Minibinder variants against a mycobacterial YceI-like protein

A tryptophan sat on a target loop beside a phenylalanine, placing two aromatic rings in a site that also held methionines, aliphatic side chains and a polar stretch in and near a helix. The target was a lipid/polyisoprenoid-binding YceI-like domain-containing protein from Mycobacteriaceae, and the binder was a three-helix minibinder of 71 residues. Structures and outcomes alike were computed, not measured in an assay.

Target sequence: MSALHALLNDPGAVGTWQLVPARSSVRFKNKTFWGLATVTGKFGDVSGAGQIGANAAVSGRLDIRASSLKTGIGKRDEHLRSADFFDVENHPDIHVEVSALEPTGSDTASLTGTITVRGVRQPLPLSATVTPLGDGTVQVSAQAVVDRTTFGVSGNMIGMMPVTTTLLADIVFAKA

Starting binder: SDPKLDTLEEKVNLIHEVLTLAMEEKGKKNPYSPKDVYEMIKDLPDAIIDLIVKRLNKTRRELRARKAARQ

This is the structural model for those sequences.
Amino acid sequence: MSALHALLNDPGAVGTWQLVPARSSVRFKNKTFWGLATVTGKFGDVSGAGQIGANAAVSGRLDIRASSLKTGIGKRDEHLRSADFFDVENHPDIHVEVSALEPTGSDTASLTGTITVRGVRQPLPLSATVTPLGDGTVQVSAQAVVDRTTFGVSGNMIGMMPVTTTLLADIVFAKA
Amino acid sequence: SDPKLDTLEEKVNLIHEVLTLAMEEKGKKNPYSPKDVYEMIKDLPDAIIDLIVKRLNKTRRELRARKAARQ
């Protein structure tokens, strides 16, 4: 029996799991200069919760304050917060909602979910690694590639910014 | 042949000029200073910076020509 199956069948795991902000990160990566360079951003304000039911059903959410983004250059951070990109004044939060988890290997799972960016909600099927950490916490790691223009995040100086964005989540949950 | 850009400062200034011209063409002010551009590229390998500059020399010529035609 895998560690993931053992977790899902453990009566002690039933209930609410809280995101541990100090041990969690959400990052994004986008190429620029026609693919020759990469911008990496991190969101500094992330919260969320997960649920494991007695029937092993899993749900969860991740809430991200879009204005908390940092890329290492303050003027770029201001630009990304603007209406050309995340438009944080009108759309302060990014939401991920997971409605199902299906184990696919010893520590891997398929997640059924959605992401809302700039008020636009889209399906976000994910493949994730789920790792119980021995201290009673669980780490969930996933990434996805999305087309940012689907969400209206359309800024593109002189066409040098490919439209694909990689989203990376490394989330630690603790039993409430 | 491409113009010679011997220093990182000259390469930064080229990139900054191109961003400025491109944003002016759309009726916008360039929010980035040369220092911001330096921070964007300072950790890239020299060969990558040179490829970016080579591509932007062509873009600069095109933008300058369009600006001149508007005046």

Every mutation was on the binder, and each step was built on and compared with the best design so far.

Step 1 evaluated I41→E, which hurt predicted binding. This helix 2 position lay against target F33 both before and after, so the likely cost was putting a carboxylate beside a nonpolar ring. Elsewhere, some contacts formed and others lapsed. I41 stayed.

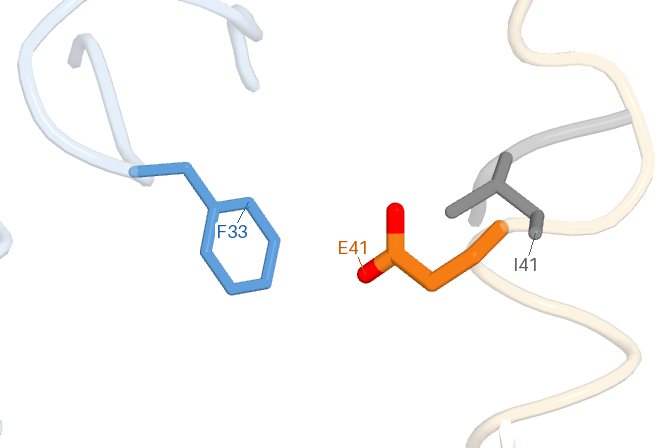
I41→E beside target F33, with the old side chain gray, the new one orange and target residues blue. These views use one predicted model apiece and draw its polar contacts as dashes; the text goes by what most predictions agree on, which may be fewer bonds.

In step 2, the Y32→D variant was severely impaired in predicted binding. From a binder loop, the tyrosine had rested against target K75, R76, H79 and M157 and hydrogen-bonded to H79. The variant could not be placed reliably on the target. An acid might seem to suit those basic neighbors, but aspartate probably lacked the ring's reach and surface. Y32 stayed.

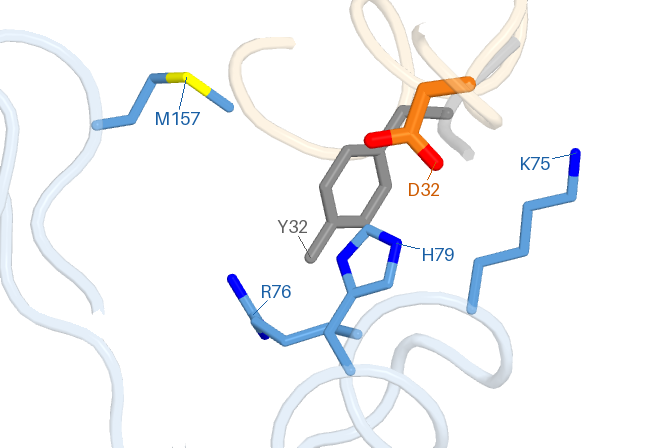
Y32→D with target K75, R76, H79 and M157.

Step 3 put I41→V/L56→K on the binder: predicted binding was about flat. Valine kept the contact with target F33, while lysine on helix 3 gave up the leucine's contact with target W34. New contacts, from binder L19, M40 and T59 to target M160, F33 and W34 respectively, may have compensated. Neither mutation was kept.

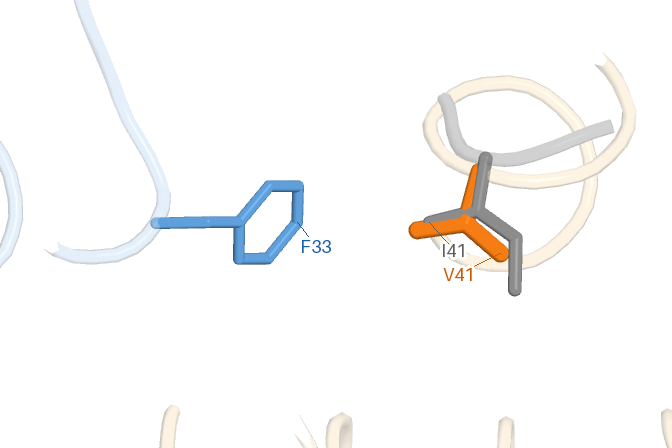
I41→V beside target F33.

Following K28→H/M40→E in step 4, the binder was predicted to bind far more weakly. Its loop residue K28 had formed a salt bridge with target D84, and M40 on helix 2 had leaned on target I73. No dependable complex emerged. Losing the positive charge or adding an acid beside isoleucine could each have been responsible, and both mutations were dropped.

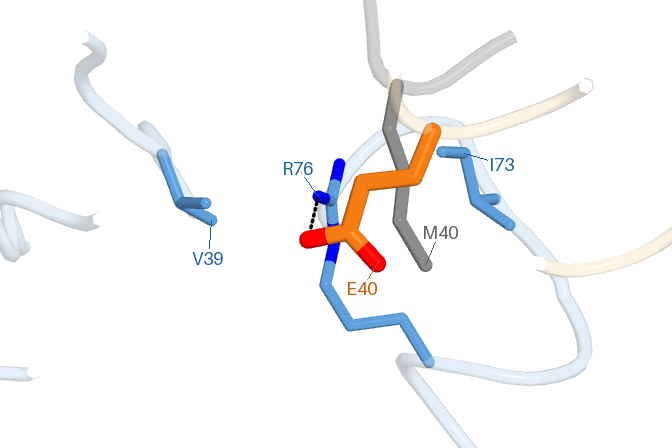
M40→E with target V39, I73 and R76.

Step 5 evaluated L19→F, which helped predicted binding. The leucine on helix 1 had reached only target M157, whereas phenylalanine spanned F33, M157 and M160. The larger side chain probably covered this hydrophobic patch more fully, and aromatic rings pair well with methionine sulfur. This became the best design so far.

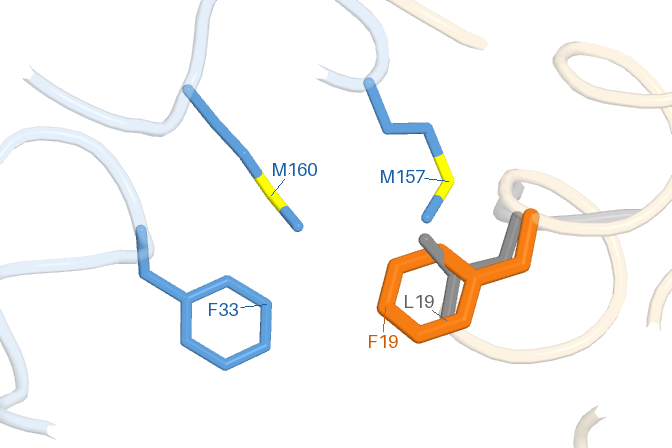
L19→F with target F33, M157 and M160.

In step 6, the L51→A/I52→W variant was greatly impaired in modelled binding. Both helix 3 residues had touched target L36, and I52 had also met target F33. The variant had no trustworthy placement, so a gap left by alanine and crowding by tryptophan remained only possible explanations. The pair was discarded.

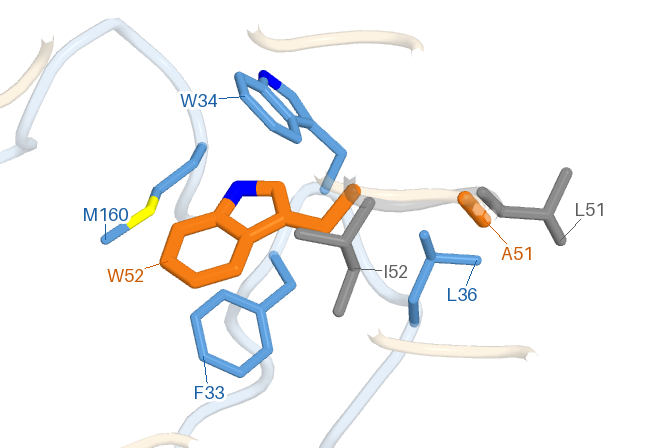
L51→A/I52→W with target F33, W34, L36 and M160.

Step 7 put Y32→Q on the binder: predicted binding was sharply down. Glutamine held no lasting contact, losing the packing against target K75, R76 and H79 along with the hydrogen bond to H79. A side chain able to hydrogen-bond was apparently not enough without the ring. Y32 stayed.

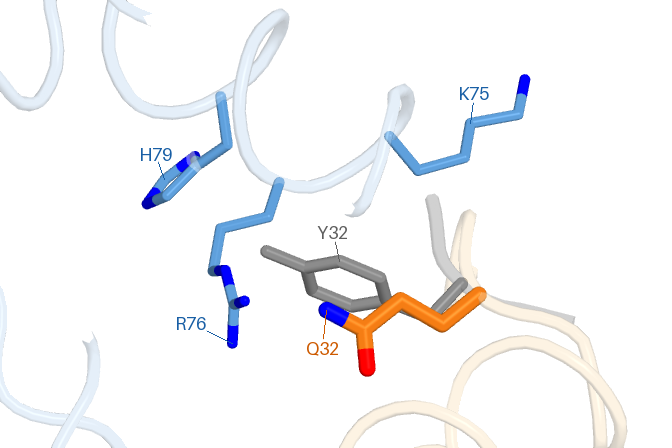
Y32→Q with target K75, R76 and H79.

Following I52→L/L63→E in step 8, the binder was expected to bind more weakly. Its position 52 kept target F33 but traded L36 for W34, while position 63, farther along helix 3, had no stable target contact in either form. The altered branching may have fitted less well, though an indirect effect of the glutamate could not be excluded. Neither was kept.

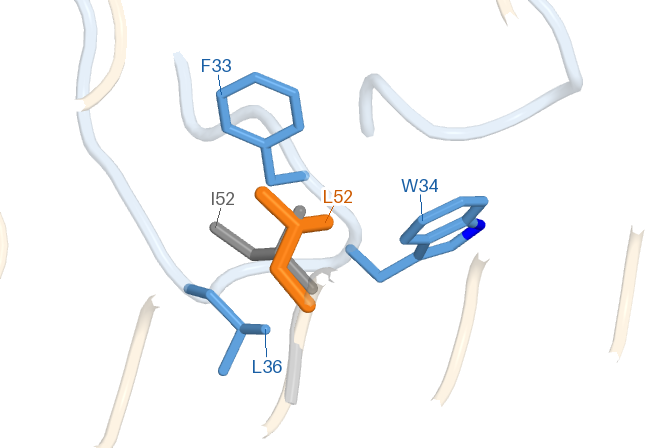
I52→L with target F33, W34 and L36.

Step 9 evaluated A22→G/I48→T, which helped computed binding. On helix 1, alanine had touched target M157, and glycine only grazed I158. On helix 3, threonine retained the isoleucine's contact with target L36. Meanwhile binder F19 gained target I158, and binder Y32 regained M157. The smaller residues may have let these rings settle closer, but neither mutation was tested alone. Both were carried forward.

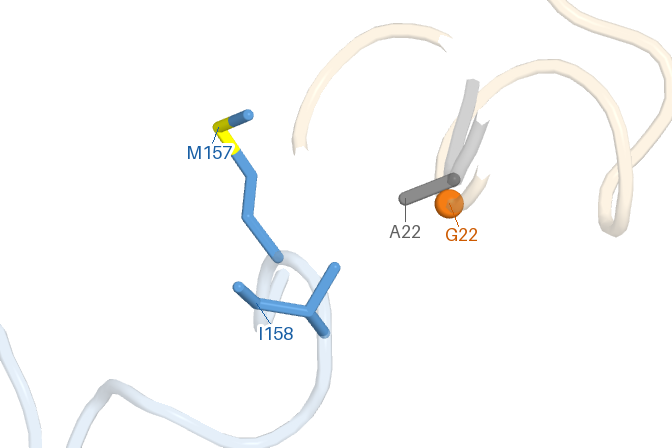
A22→G with target M157 and I158.

In step 10, the I15→L/L56→E variant was heavily impaired in predicted binding. Position 15 on helix 1 lost target F33, and binder F19 lost target I158. The glutamate still lay against target W34 and even added a hydrogen bond to it. That bond seemingly could not offset the lost packing, the charge in nonpolar surroundings, or both. The pair was dropped.

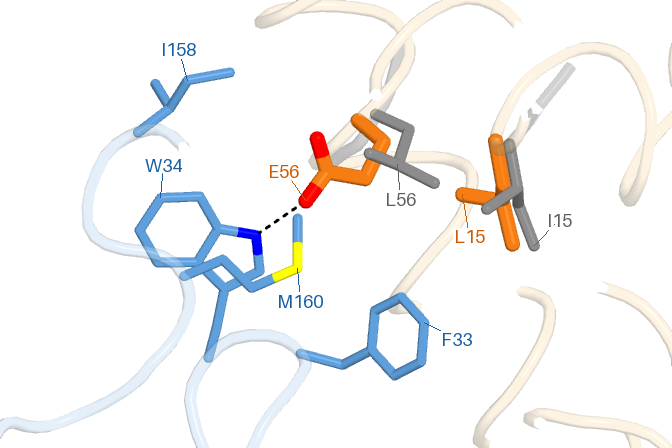
I15→L/L56→E with target F33, W34, I158 and M160.

Step 11 put F19→E/K28→N on the binder: modelled binding was far down. Glutamate stayed against target M157 and I158 and hydrogen-bonded to the I158 backbone, but lost F33 and M160. Asparagine gave up the salt bridge to target D84. Hydrophobic coverage and a charge pair were lost together, so their shares of the damage were unknown. F19 and K28 stayed.

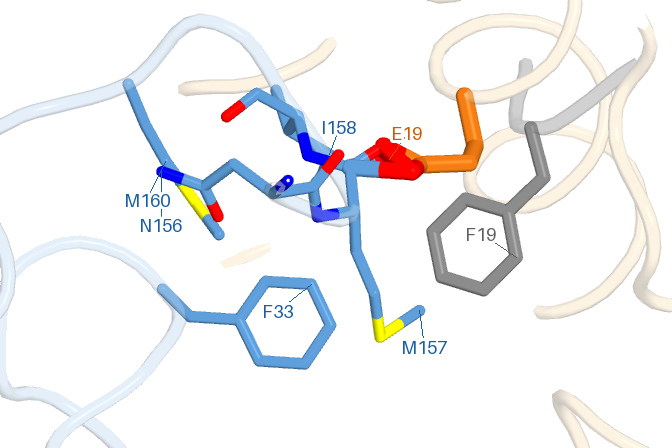
F19→E with target F33, N156, M157, I158 and M160.

Following L44→V in step 12, the binder was predicted to bind about as strongly as before. This loop leucine had rested on target A37, which the shorter valine only brushed, suggesting that the contact contributed little. The mutation was not kept.

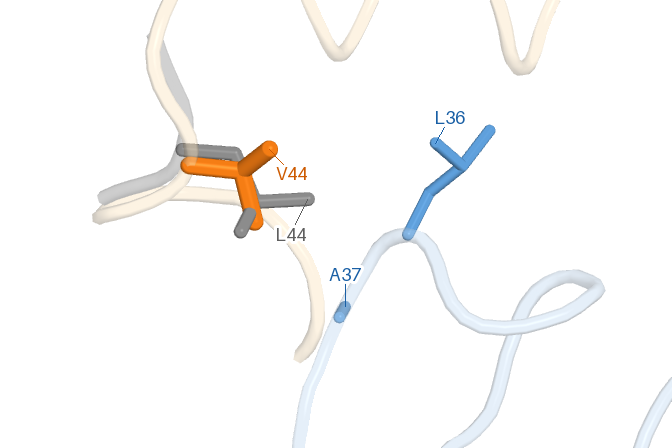
L44→V with target L36 and A37.

Step 13 evaluated F19→L/T59→I, which neither clearly helped nor hurt predicted binding. Leucine lost target F33 but held M157, I158 and M160, a wider reach than it had in the starting binder. Position 59 on helix 3 moved from target I158 to W34. Either leucine sufficed in this background or the isoleucine made up a loss. F19 and T59 stayed.

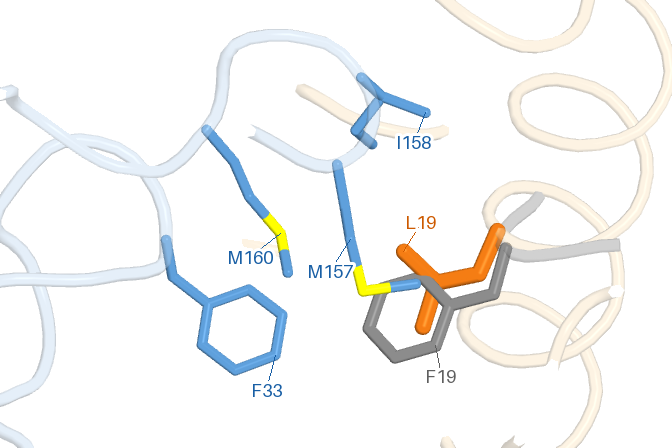
F19→L with target F33, M157, I158 and M160.

In step 14, the V12→A variant was essentially unchanged in computed binding. Neither side chain at this helix 1 position made a persistent contact with the target, which fitted the result. V12 stayed.

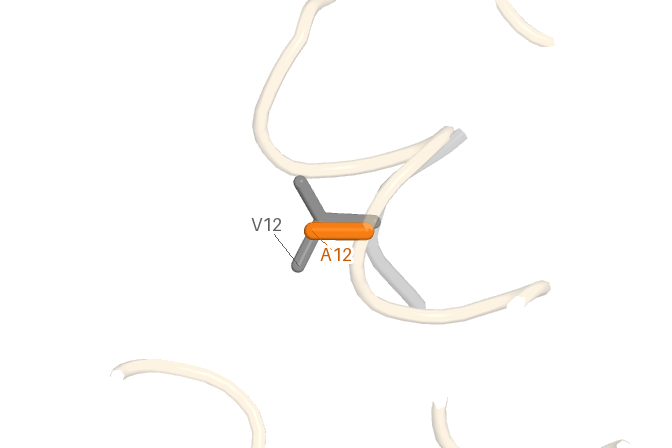
V12→A, with no target residue near enough to draw.

Step 15 put Y32→K/L51→H on the binder: predicted binding was steeply down. The mutations removed the tyrosine that met target K75, R76, H79 and M157 and the leucine that met target L36, and the resulting complex was too uncertain to read. Lysine may have been repelled by the basic residues, and histidine may have been too polar for its neighbor. Both were discarded.

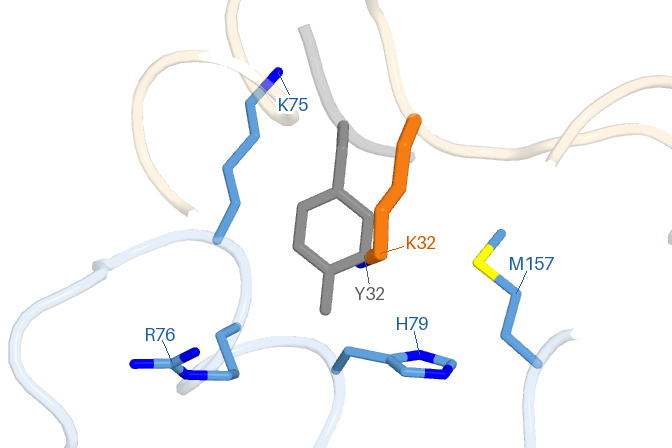
Y32→K with target K75, R76, H79 and M157.

Following P31→H/L56→M in step 16, the binder was predicted to bind more strongly. The loop proline had touched target H79, while histidine only skimmed K75. Leucine had met target W34 alone, while methionine reached F33, W34 and I158. Target F33 also gained binder M40 and lost binder I15. The flexible, nonpolar methionine plausibly helped by bridging two target loops, although its effect was not separated from the histidine's. Both were kept.

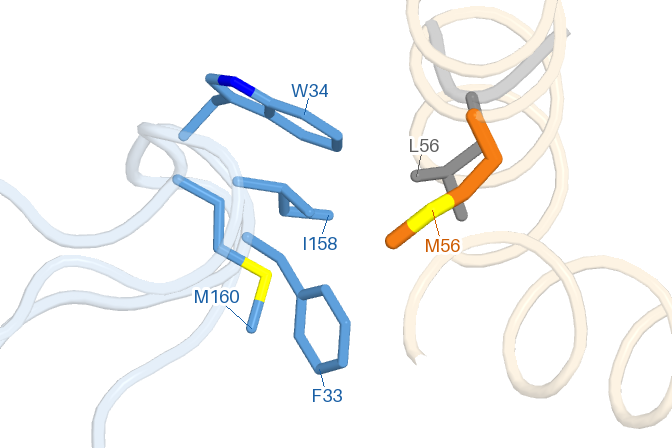
L56→M with target F33, W34, I158 and M160.

The best design overall carried L19→F/A22→G/P31→H/I48→T/L56→M. It ranked far above the start in predicted binding, and its interface was modelled with confidence.

Final binder: SDPKLDTLEEKVNLIHEVFTLGMEEKGKKNHYSPKDVYEMIKDLPDATIDLIVKRMNKTRRELRARKAARQ

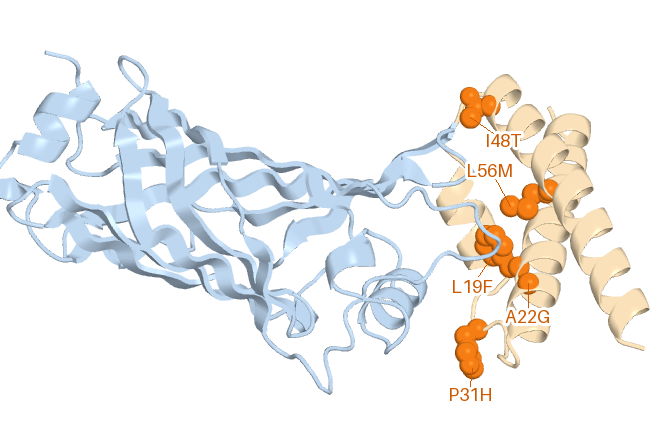
The whole final complex, with the target pale blue, the binder pale orange and side chains that differ from the start as orange spheres.

Taken together, the predictions favored a tyrosine at binder position 32, lying along target K75, R76 and H79 and hydrogen-bonding to the histidine. They also favored broad nonpolar coverage of target F33, W34, M157, I158 and M160. On the binder, that meant a large hydrophobe at 19, with phenylalanine the best supported, and isoleucine or perhaps valine at 41. Methionine at 56 improved the ranking together with H31, as did G22 together with T48.

The favored designs also retained binder K28 opposite target D84, M40 against target I73, and L51 and I52 against target L36, though the evidence for each came only from paired mutations. Binder positions 12 and 44 tolerated smaller side chains. The predictions argued against replacing Y32, reshaping the 51 and 52 pair, or placing acids on the hydrophobic face: every variant with glutamate at binder position 19, 40, 41 or 56 ranked lower, even when it gained a hydrogen bond.